A nanobody against a tapeworm dynein light chain

Target, dynein light chain from Taeniidae (possibly one domain of it): MYKQQEKLEVRSSKMPKDMERDALETARRALDRNSEPRAVANMIKKEFDERYTPNWHCIVGNHFGSFITHVENNFIYFSRGKTAILLWKTA

Starting nanobody: QVQLVESGGRLVQTGGSLRLSCAASGDILRIYPMGWFRQAPGKEREFVAAISRSGKFTYYADSVAGRFTISRDNAKNTVALQMNSLKPEDTAIYYCAAMQGIYPGFPVDYWGQGTQVTVSS

Backbone model:
Amino acid sequence: MYKQQEKLEVRSSKMPKDMERDALETARRALDRNSEPRAVANMIKKEFDERYTPNWHCIVGNHFGSFITHVENNFIYFSRGKTAILLWKTA
Amino acid sequence: QVQLVESGGRLVQTGGSLRLSCAASGDILRIYPMGWFRQAPGKEREFVAAISRSGKFTYYADSVAGRFTISRDNAKNTVALQMNSLKPEDTAIYYCAAMQGIYPGFPVDYWGQGTQVTVSS
């Protein structure tokens, strides 16, 4: 039985394929388990700090502007429905 | 200044077991996912296993999955590779590595000097 959930949509990705897969899978789990945007962001950030070298940052929300600098190949911006997720690494 | 030092490599018979250890200096284990790579004579260095910073996630090459187990002990500042059901094709120099991620395509920032494992028929 397929769940009635909106599909994850990559809006902009500057990261390797394995890392992108991790981002989408981690976000799916975080969104399914948490309704609070801060809790979603925390779960995603912590898992990325675990699997890769730190320091990772994450913003989750319906509407936000952002202007950030990231380490090359360590950036993704994606969404599920109205919820947008920005994930990036700094030195 | 930064050192990774492998130990435990030796001669073992096919079907045997062996445990390798890697002692790290400095903050390496706090910062890096860690891995093991190996290089057989005349071949390129190949990925064996990786473990995430706290040990929560592991990743193995298909050729060793189910036979090898990577682990880390942050209190002792060491990484280990338990090798079971050894085969002659496992013969190689084994290298400890500090990796930028737990998958084989990610850069390695620091390498150990290697320890020789030889599996006889």

The site comprises the target's helical residues D18, M19, D22, E47, D49, E50 and R51 and its loop residues P16, Y52, T53 and P54. Numbering runs sequentially along each chain, with no antibody scheme. All structures and binding outcomes here are computed, not measured. Substitutions are always in the binder, and each variant is compared with the working design, the best so far.

The first variant has I to P at position 31, R to Y at position 53 and F to H at position 106. I31 grazes target T53 and P54, R53 hydrogen-bonds to the backbone of target D49 and E50 and lies against P54, and F106 rests on target P16, M19 and Y52. The set is predicted to be strongly affinity-reducing. No reliable complex emerges, and no single substitution can be blamed.

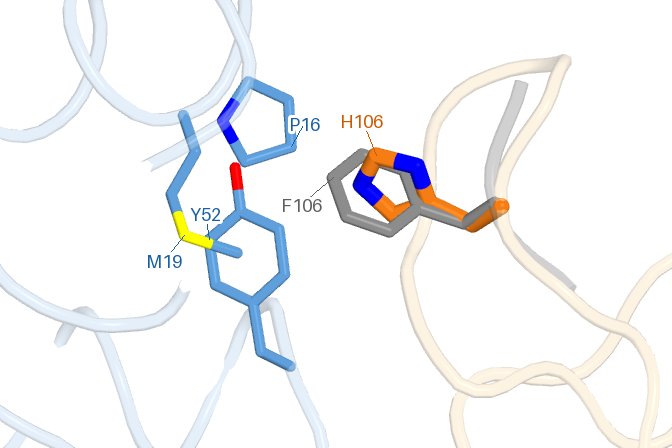
F to H at position 106, laid onto the earlier design's pose near target P16, M19 and Y52, with the old side chain gray, the new one orange and target residues blue. In every panel, a dashed line is a polar contact in that particular model; the text follows the consensus of the predictions, so the two can differ.

Next come Y to H at position 103 and F to V at position 106, both in CDR3. Y103 lies against target D18, D22 and Y52 and hydrogen-bonds to D22 and R51, while F106 covers target P16, M19 and Y52. Predicted binding rises, and this becomes the working design. H103 keeps the same packing and now bonds to target D22 and Y52, while V106 makes no lasting contact. The smaller polar ring may suit this acidic patch, though the two effects cannot be separated.

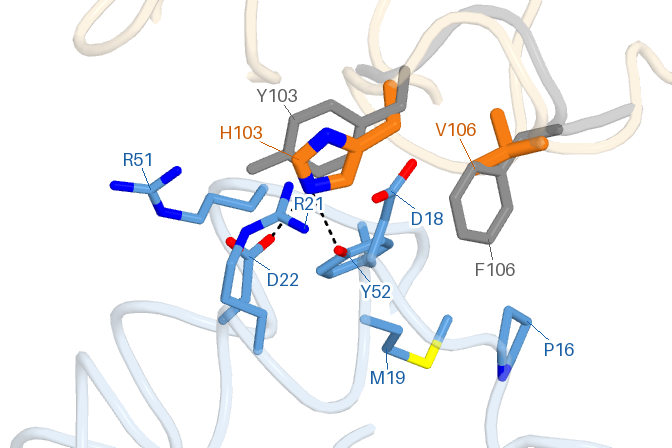
Y to H at position 103 and F to V at position 106, with target P16, D18, M19, D22, R51 and Y52.

In CDR2, R to W at position 53 is paired with F to Y at position 57. R53 holds the backbone of target D49 and E50, and F57 lies across target E47, E50 and R51. In the model, the pair appears to leave the binder much worse at binding. Its placement is uncertain. Tryptophan may be unable to reproduce arginine's reach to the backbone, but this variant alone cannot assign the loss.

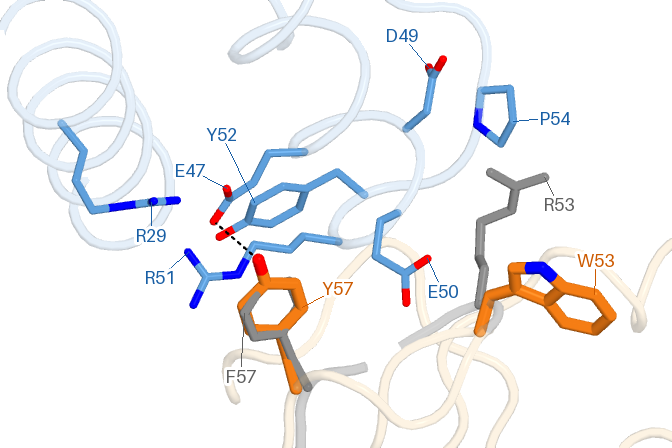
R to W at position 53 and F to Y at position 57, with target E47, D49, E50, R51 and P54.

S to M at position 52 replaces a serine that sits against target E50 and hydrogen-bonds to it. Carrying it, the nanobody is predicted to be a far weaker binder, with no dependable pose. Methionine likely both removes a hydrogen-bond donor and crowds the glutamate.

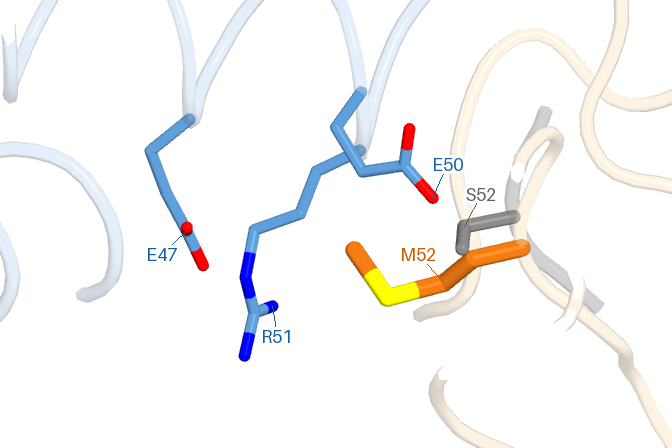
S to M at position 52, with target E47, E50 and R51.

Another variant combines P to L at position 33, R to S at position 53 and S to H at position 54. P33 rests on target Y52, R53 bonds to the backbone of target D49 and E50, and S54 bonds to target E50. The predicted classification is strongly affinity-reducing. The model cannot settle on a complex, perhaps because adjacent contacts are disturbed together.

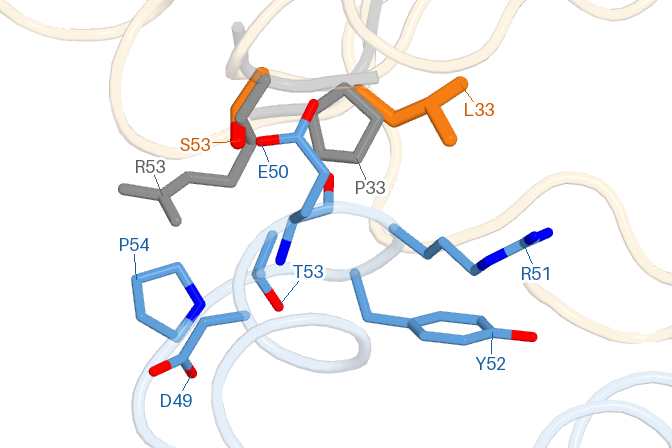
P to L at position 33 and R to S at position 53, laid onto the earlier design's pose near target D49, E50, Y52 and P54.

Y to K at position 32 and P to A at position 33 alter the CDR1 residues lying on target T53 and Y52, respectively. Computed binding drops sharply, and no trustworthy pose remains. The original rings may supply a firm packing surface that flexible lysine and small alanine lack.

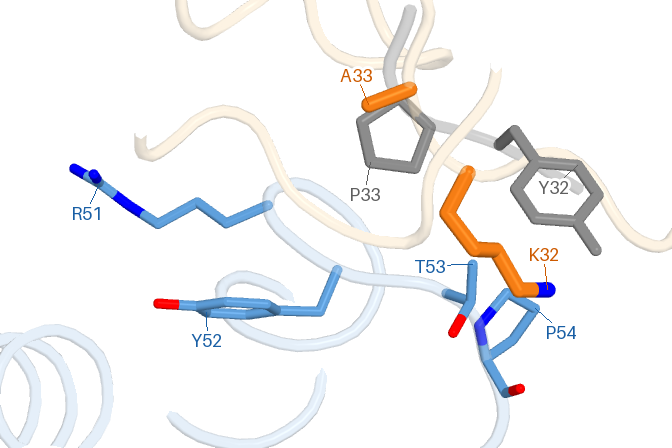
Y to K at position 32 and P to A at position 33, laid onto the earlier design's pose near target Y52 and T53.

S to P at position 54 comes with I to S at position 102. S54 bonds to target E50 through backbone and side chain, and I102 touches target R51 and shares a backbone hydrogen bond with it. The pair appears to make the modelled binder much worse, with no clear docking. Proline has neither a backbone NH nor a hydroxyl to offer the glutamate, a plausible cause, though the serine at 102 may contribute.

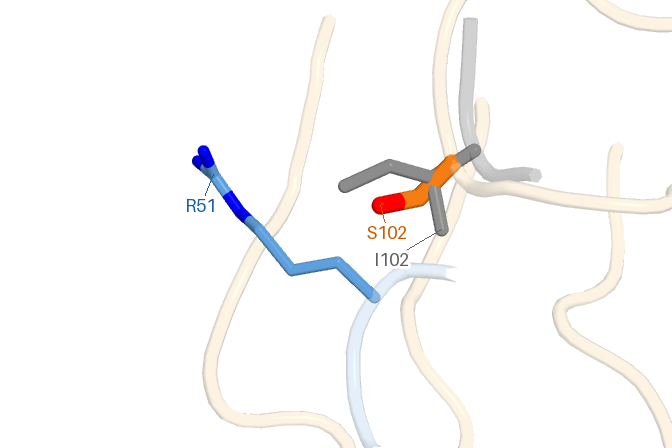
I to S at position 102, with target R51.

H to R at position 103 changes the ring that packs on target D18, D22 and Y52 and bonds to the last two. The result is probably a weaker binder than the working design, by prediction. R103 forms a salt bridge with target D22 but leaves Y52 and approaches the positive target residues R21 and R51. Binder K56 also loses its hold on target E50. Repulsion and lost packing likely outweigh the salt bridge.

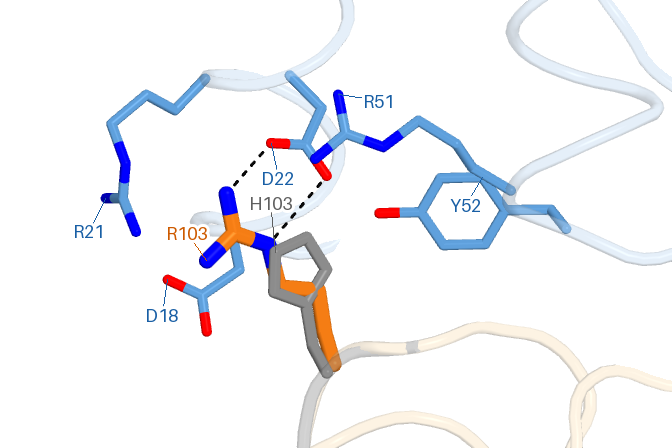
H to R at position 103, with target D18, R21, D22, R51 and Y52.

Y to R at position 32, P to K at position 33 and Q to M at position 100 are made together. Y32 and P33 rest on target T53 and Y52, and Q100 pairs its backbone with that of target T53. They are computed to be strongly affinity-reducing, and the binding mode is unresolved. Long cationic side chains may be poor replacements for the CDR1 rings, although the methionine's share is unknown.

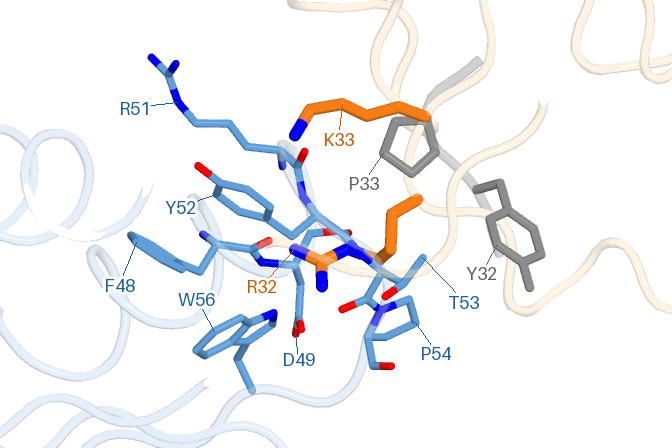
Y to R at position 32 and P to K at position 33, laid onto the earlier design's pose near target Y52, T53 and P54.

F to Y at position 57 is now tested alone, at the ring spanning target E47, E50 and R51. Expected binding rises, and the substitution joins the working design. Y57 preserves that packing and adds a hydrogen bond to target E47, the likely source of the gain. This points to the tryptophan at 53 as the trouble in the earlier pair.

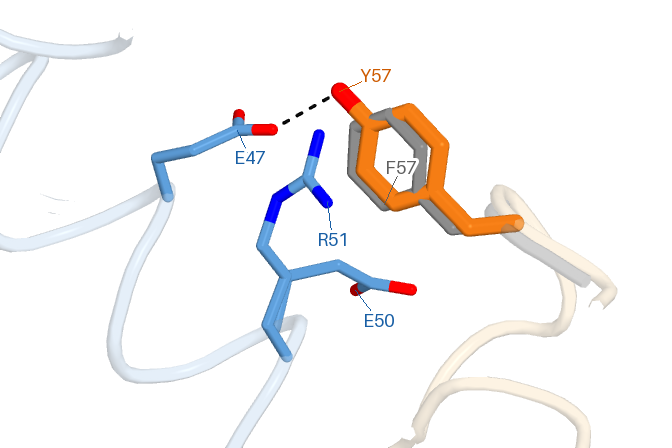
F to Y at position 57, with target E47, E50 and R51.

The next variant has Y to R at position 32, Y to Q at position 59 and I to L at position 102. Y32 touches target T53, while Y59 and the backbone of I102 hydrogen-bond to target R51. In the model, binding appears much worse, and no convincing complex forms. Disturbing target R51's partners along with CDR1 may be too much, but the individual costs are unknown.

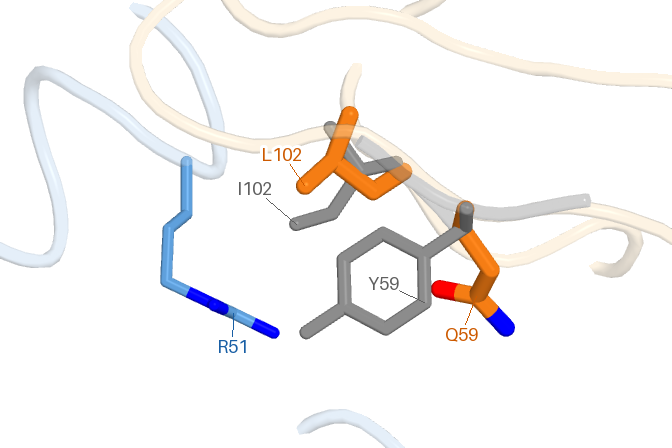
Y to Q at position 59 and I to L at position 102, with target R51.

S to L at position 54 accompanies G to R at position 101. S54 bonds to target E50, and G101 only brushes target R51 and Y52. This is predicted to be a far weaker binder. L54 loses the side-chain bond but keeps the backbone one and packs on target E50, which binder G55 now also bonds to. R101 lies on target Y52 and forms a salt bridge with D18. However, binder H103 loses its packing on target D18 and its bond to D22, and binder Q100 its bond to target T53. The arginine may push CDR3 out of place.

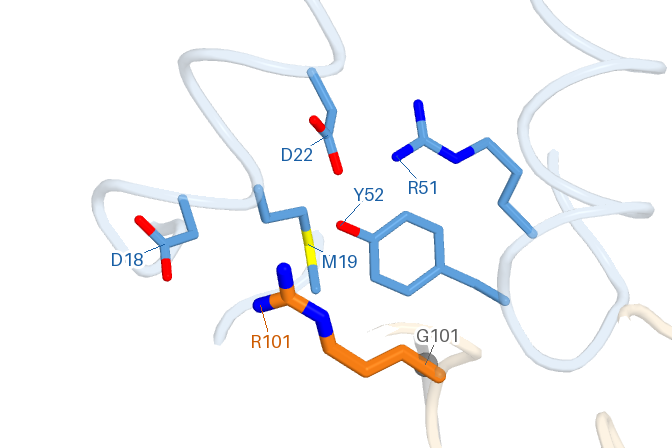
G to R at position 101, with target D18, M19, D22, R51 and Y52.

Q to S at position 100 and I to Q at position 102 change residues that pair backbone to backbone with target T53 and R51, respectively. The prediction classes them as strongly affinity-reducing. Both bonds disappear: S100 only skims target Y52 and T53, and Q102 just leans on target R51. The original side chains may help hold the loop in its bonding shape.

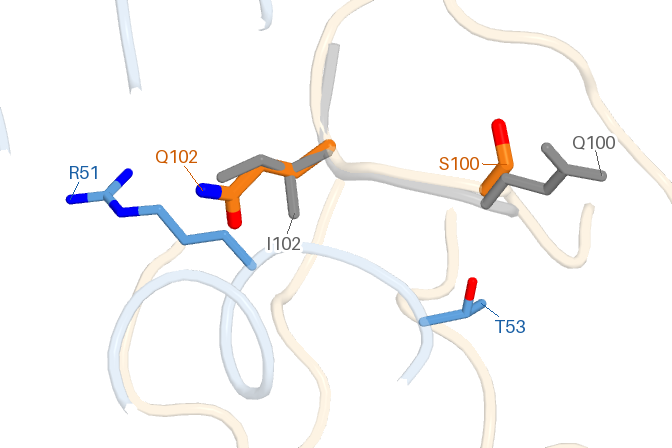
Q to S at position 100 and I to Q at position 102, with target R51 and T53.

R to S at position 30, S to Q at position 54 and V to Q at position 106 follow. Of the old residues, only S54 has a steady contact, bonding to target E50. Predicted binding rises, and all three are carried forward. S30 stays clear of the target, Q106 reaches target Y52, and Q54 trades the side-chain bond for packing on target E50 while keeping the backbone bond. Binder G55 gains a backbone bond to that glutamate, and I102 loses its packing on target R51. The added contacts may explain the gain, but no substitution is isolated. Since leucine at 54 made the same contacts, the arginine at 101 looks the likelier cause of that earlier loss.

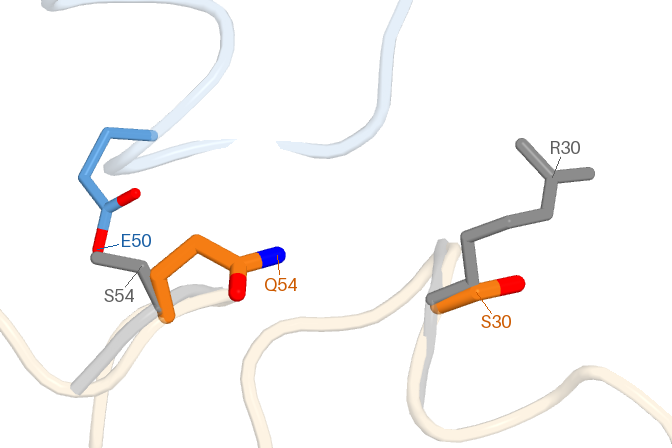
R to S at position 30 and S to Q at position 54, with target E50.

R to A at position 53 shortens a residue that bonds to the backbone of target D49 and E50 and packs on E50 and P54. It appears to leave the modelled binder much worse at binding. A53 retains only the backbone bond to target E50. Binder P33 slides from target Y52 to T53, and binder Q100 loses its bond to target T53. Arginine's side chain therefore seems to position the neighbouring loops as well, consistent with the losses in every variant replacing it.

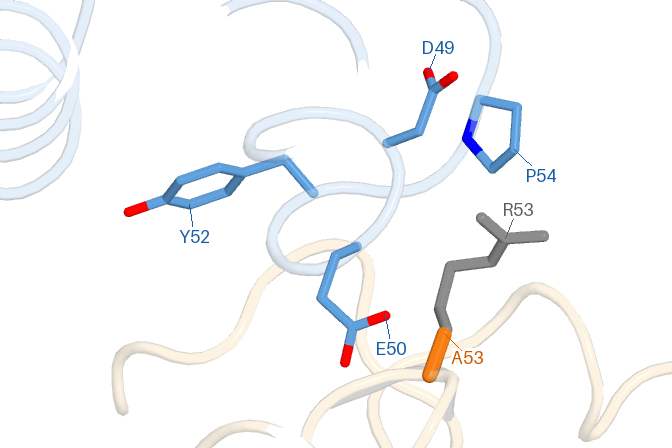
R to A at position 53, with target D49, E50, Y52 and P54.

K to R at position 56 is combined with I to F at position 102. K56 forms a salt bridge with target E47 and both bonds to and packs on E50, while I102 pairs with the backbone of target R51. The prediction is for a weaker binder than the working design. R56 keeps lysine's contacts and F102 adds packing on target R51, but binder H103 comes away from target D18. These small shifts do not clearly explain the decline.

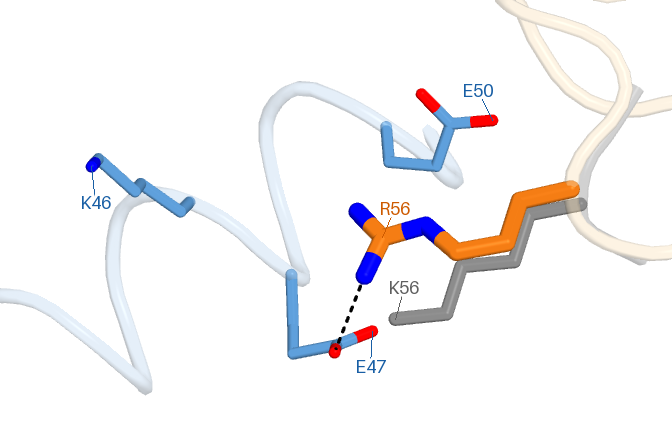
K to R at position 56, with target K46, E47 and E50.

G to L at position 101 and I to L at position 102 alter the stretch that grazes target Y52 and bonds to the backbone of target R51. The pair is predicted to be strongly affinity-reducing, without a credible pose. As with arginine, a bulky side chain at 101 may not fit the loop, though the change at 102 could also matter.

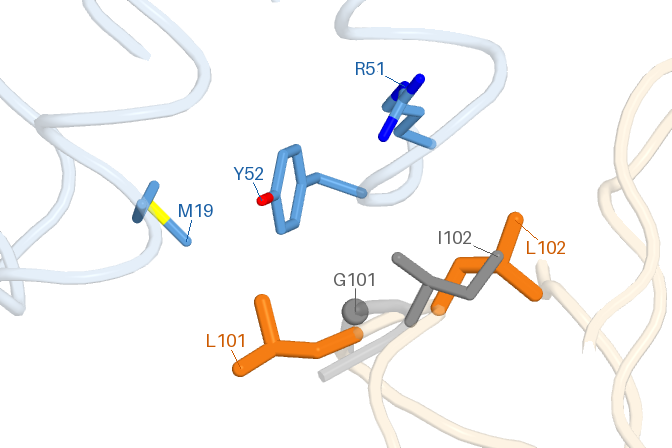
G to L at position 101 and I to L at position 102, with target M19, R51 and Y52.

The best design overall carries R to S at position 30, S to Q at position 54, F to Y at position 57, Y to H at position 103 and F to Q at position 106. It is predicted to bind far better than the starting nanobody, with a confidently modelled interface.

Final sequence: QVQLVESGGRLVQTGGSLRLSCAASGDILSIYPMGWFRQAPGKEREFVAAISRQGKYTYYADSVAGRFTISRDNAKNTVALQMNSLKPEDTAIYYCAAMQGIHPGQPVDYWGQGTQVTVSS

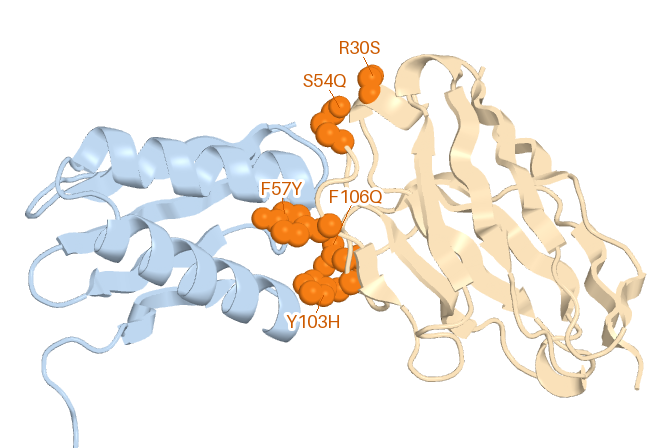
The final complex, with the target pale blue, the binder pale orange and side chains that differ from the start shown as orange spheres.

The predictions favor a CDR2 wrapped around target E50, with a small hydrogen-bond donor at binder position 52, arginine at 53 and backbone donors at 54 to 56. At 57 they favor tyrosine, whose ring packs while its hydroxyl reaches target E47, the salt-bridge partner of binder K56. In CDR3, the best design has a compact polar ring at 103 against target D18, D22 and Y52, and needs no aromatic at 106.

The predictions also favor keeping binder Y32 and P33 against target T53 and Y52, and binder Q100, G101 and I102 as the stretch that pairs with the target backbone, although these positions were only changed in combinations. They argue against bulk at 52 or 101, replacing R53, and adding arginine in CDR3: despite the site's acidity, new salt bridges there come with lost contacts and weaker predicted binding.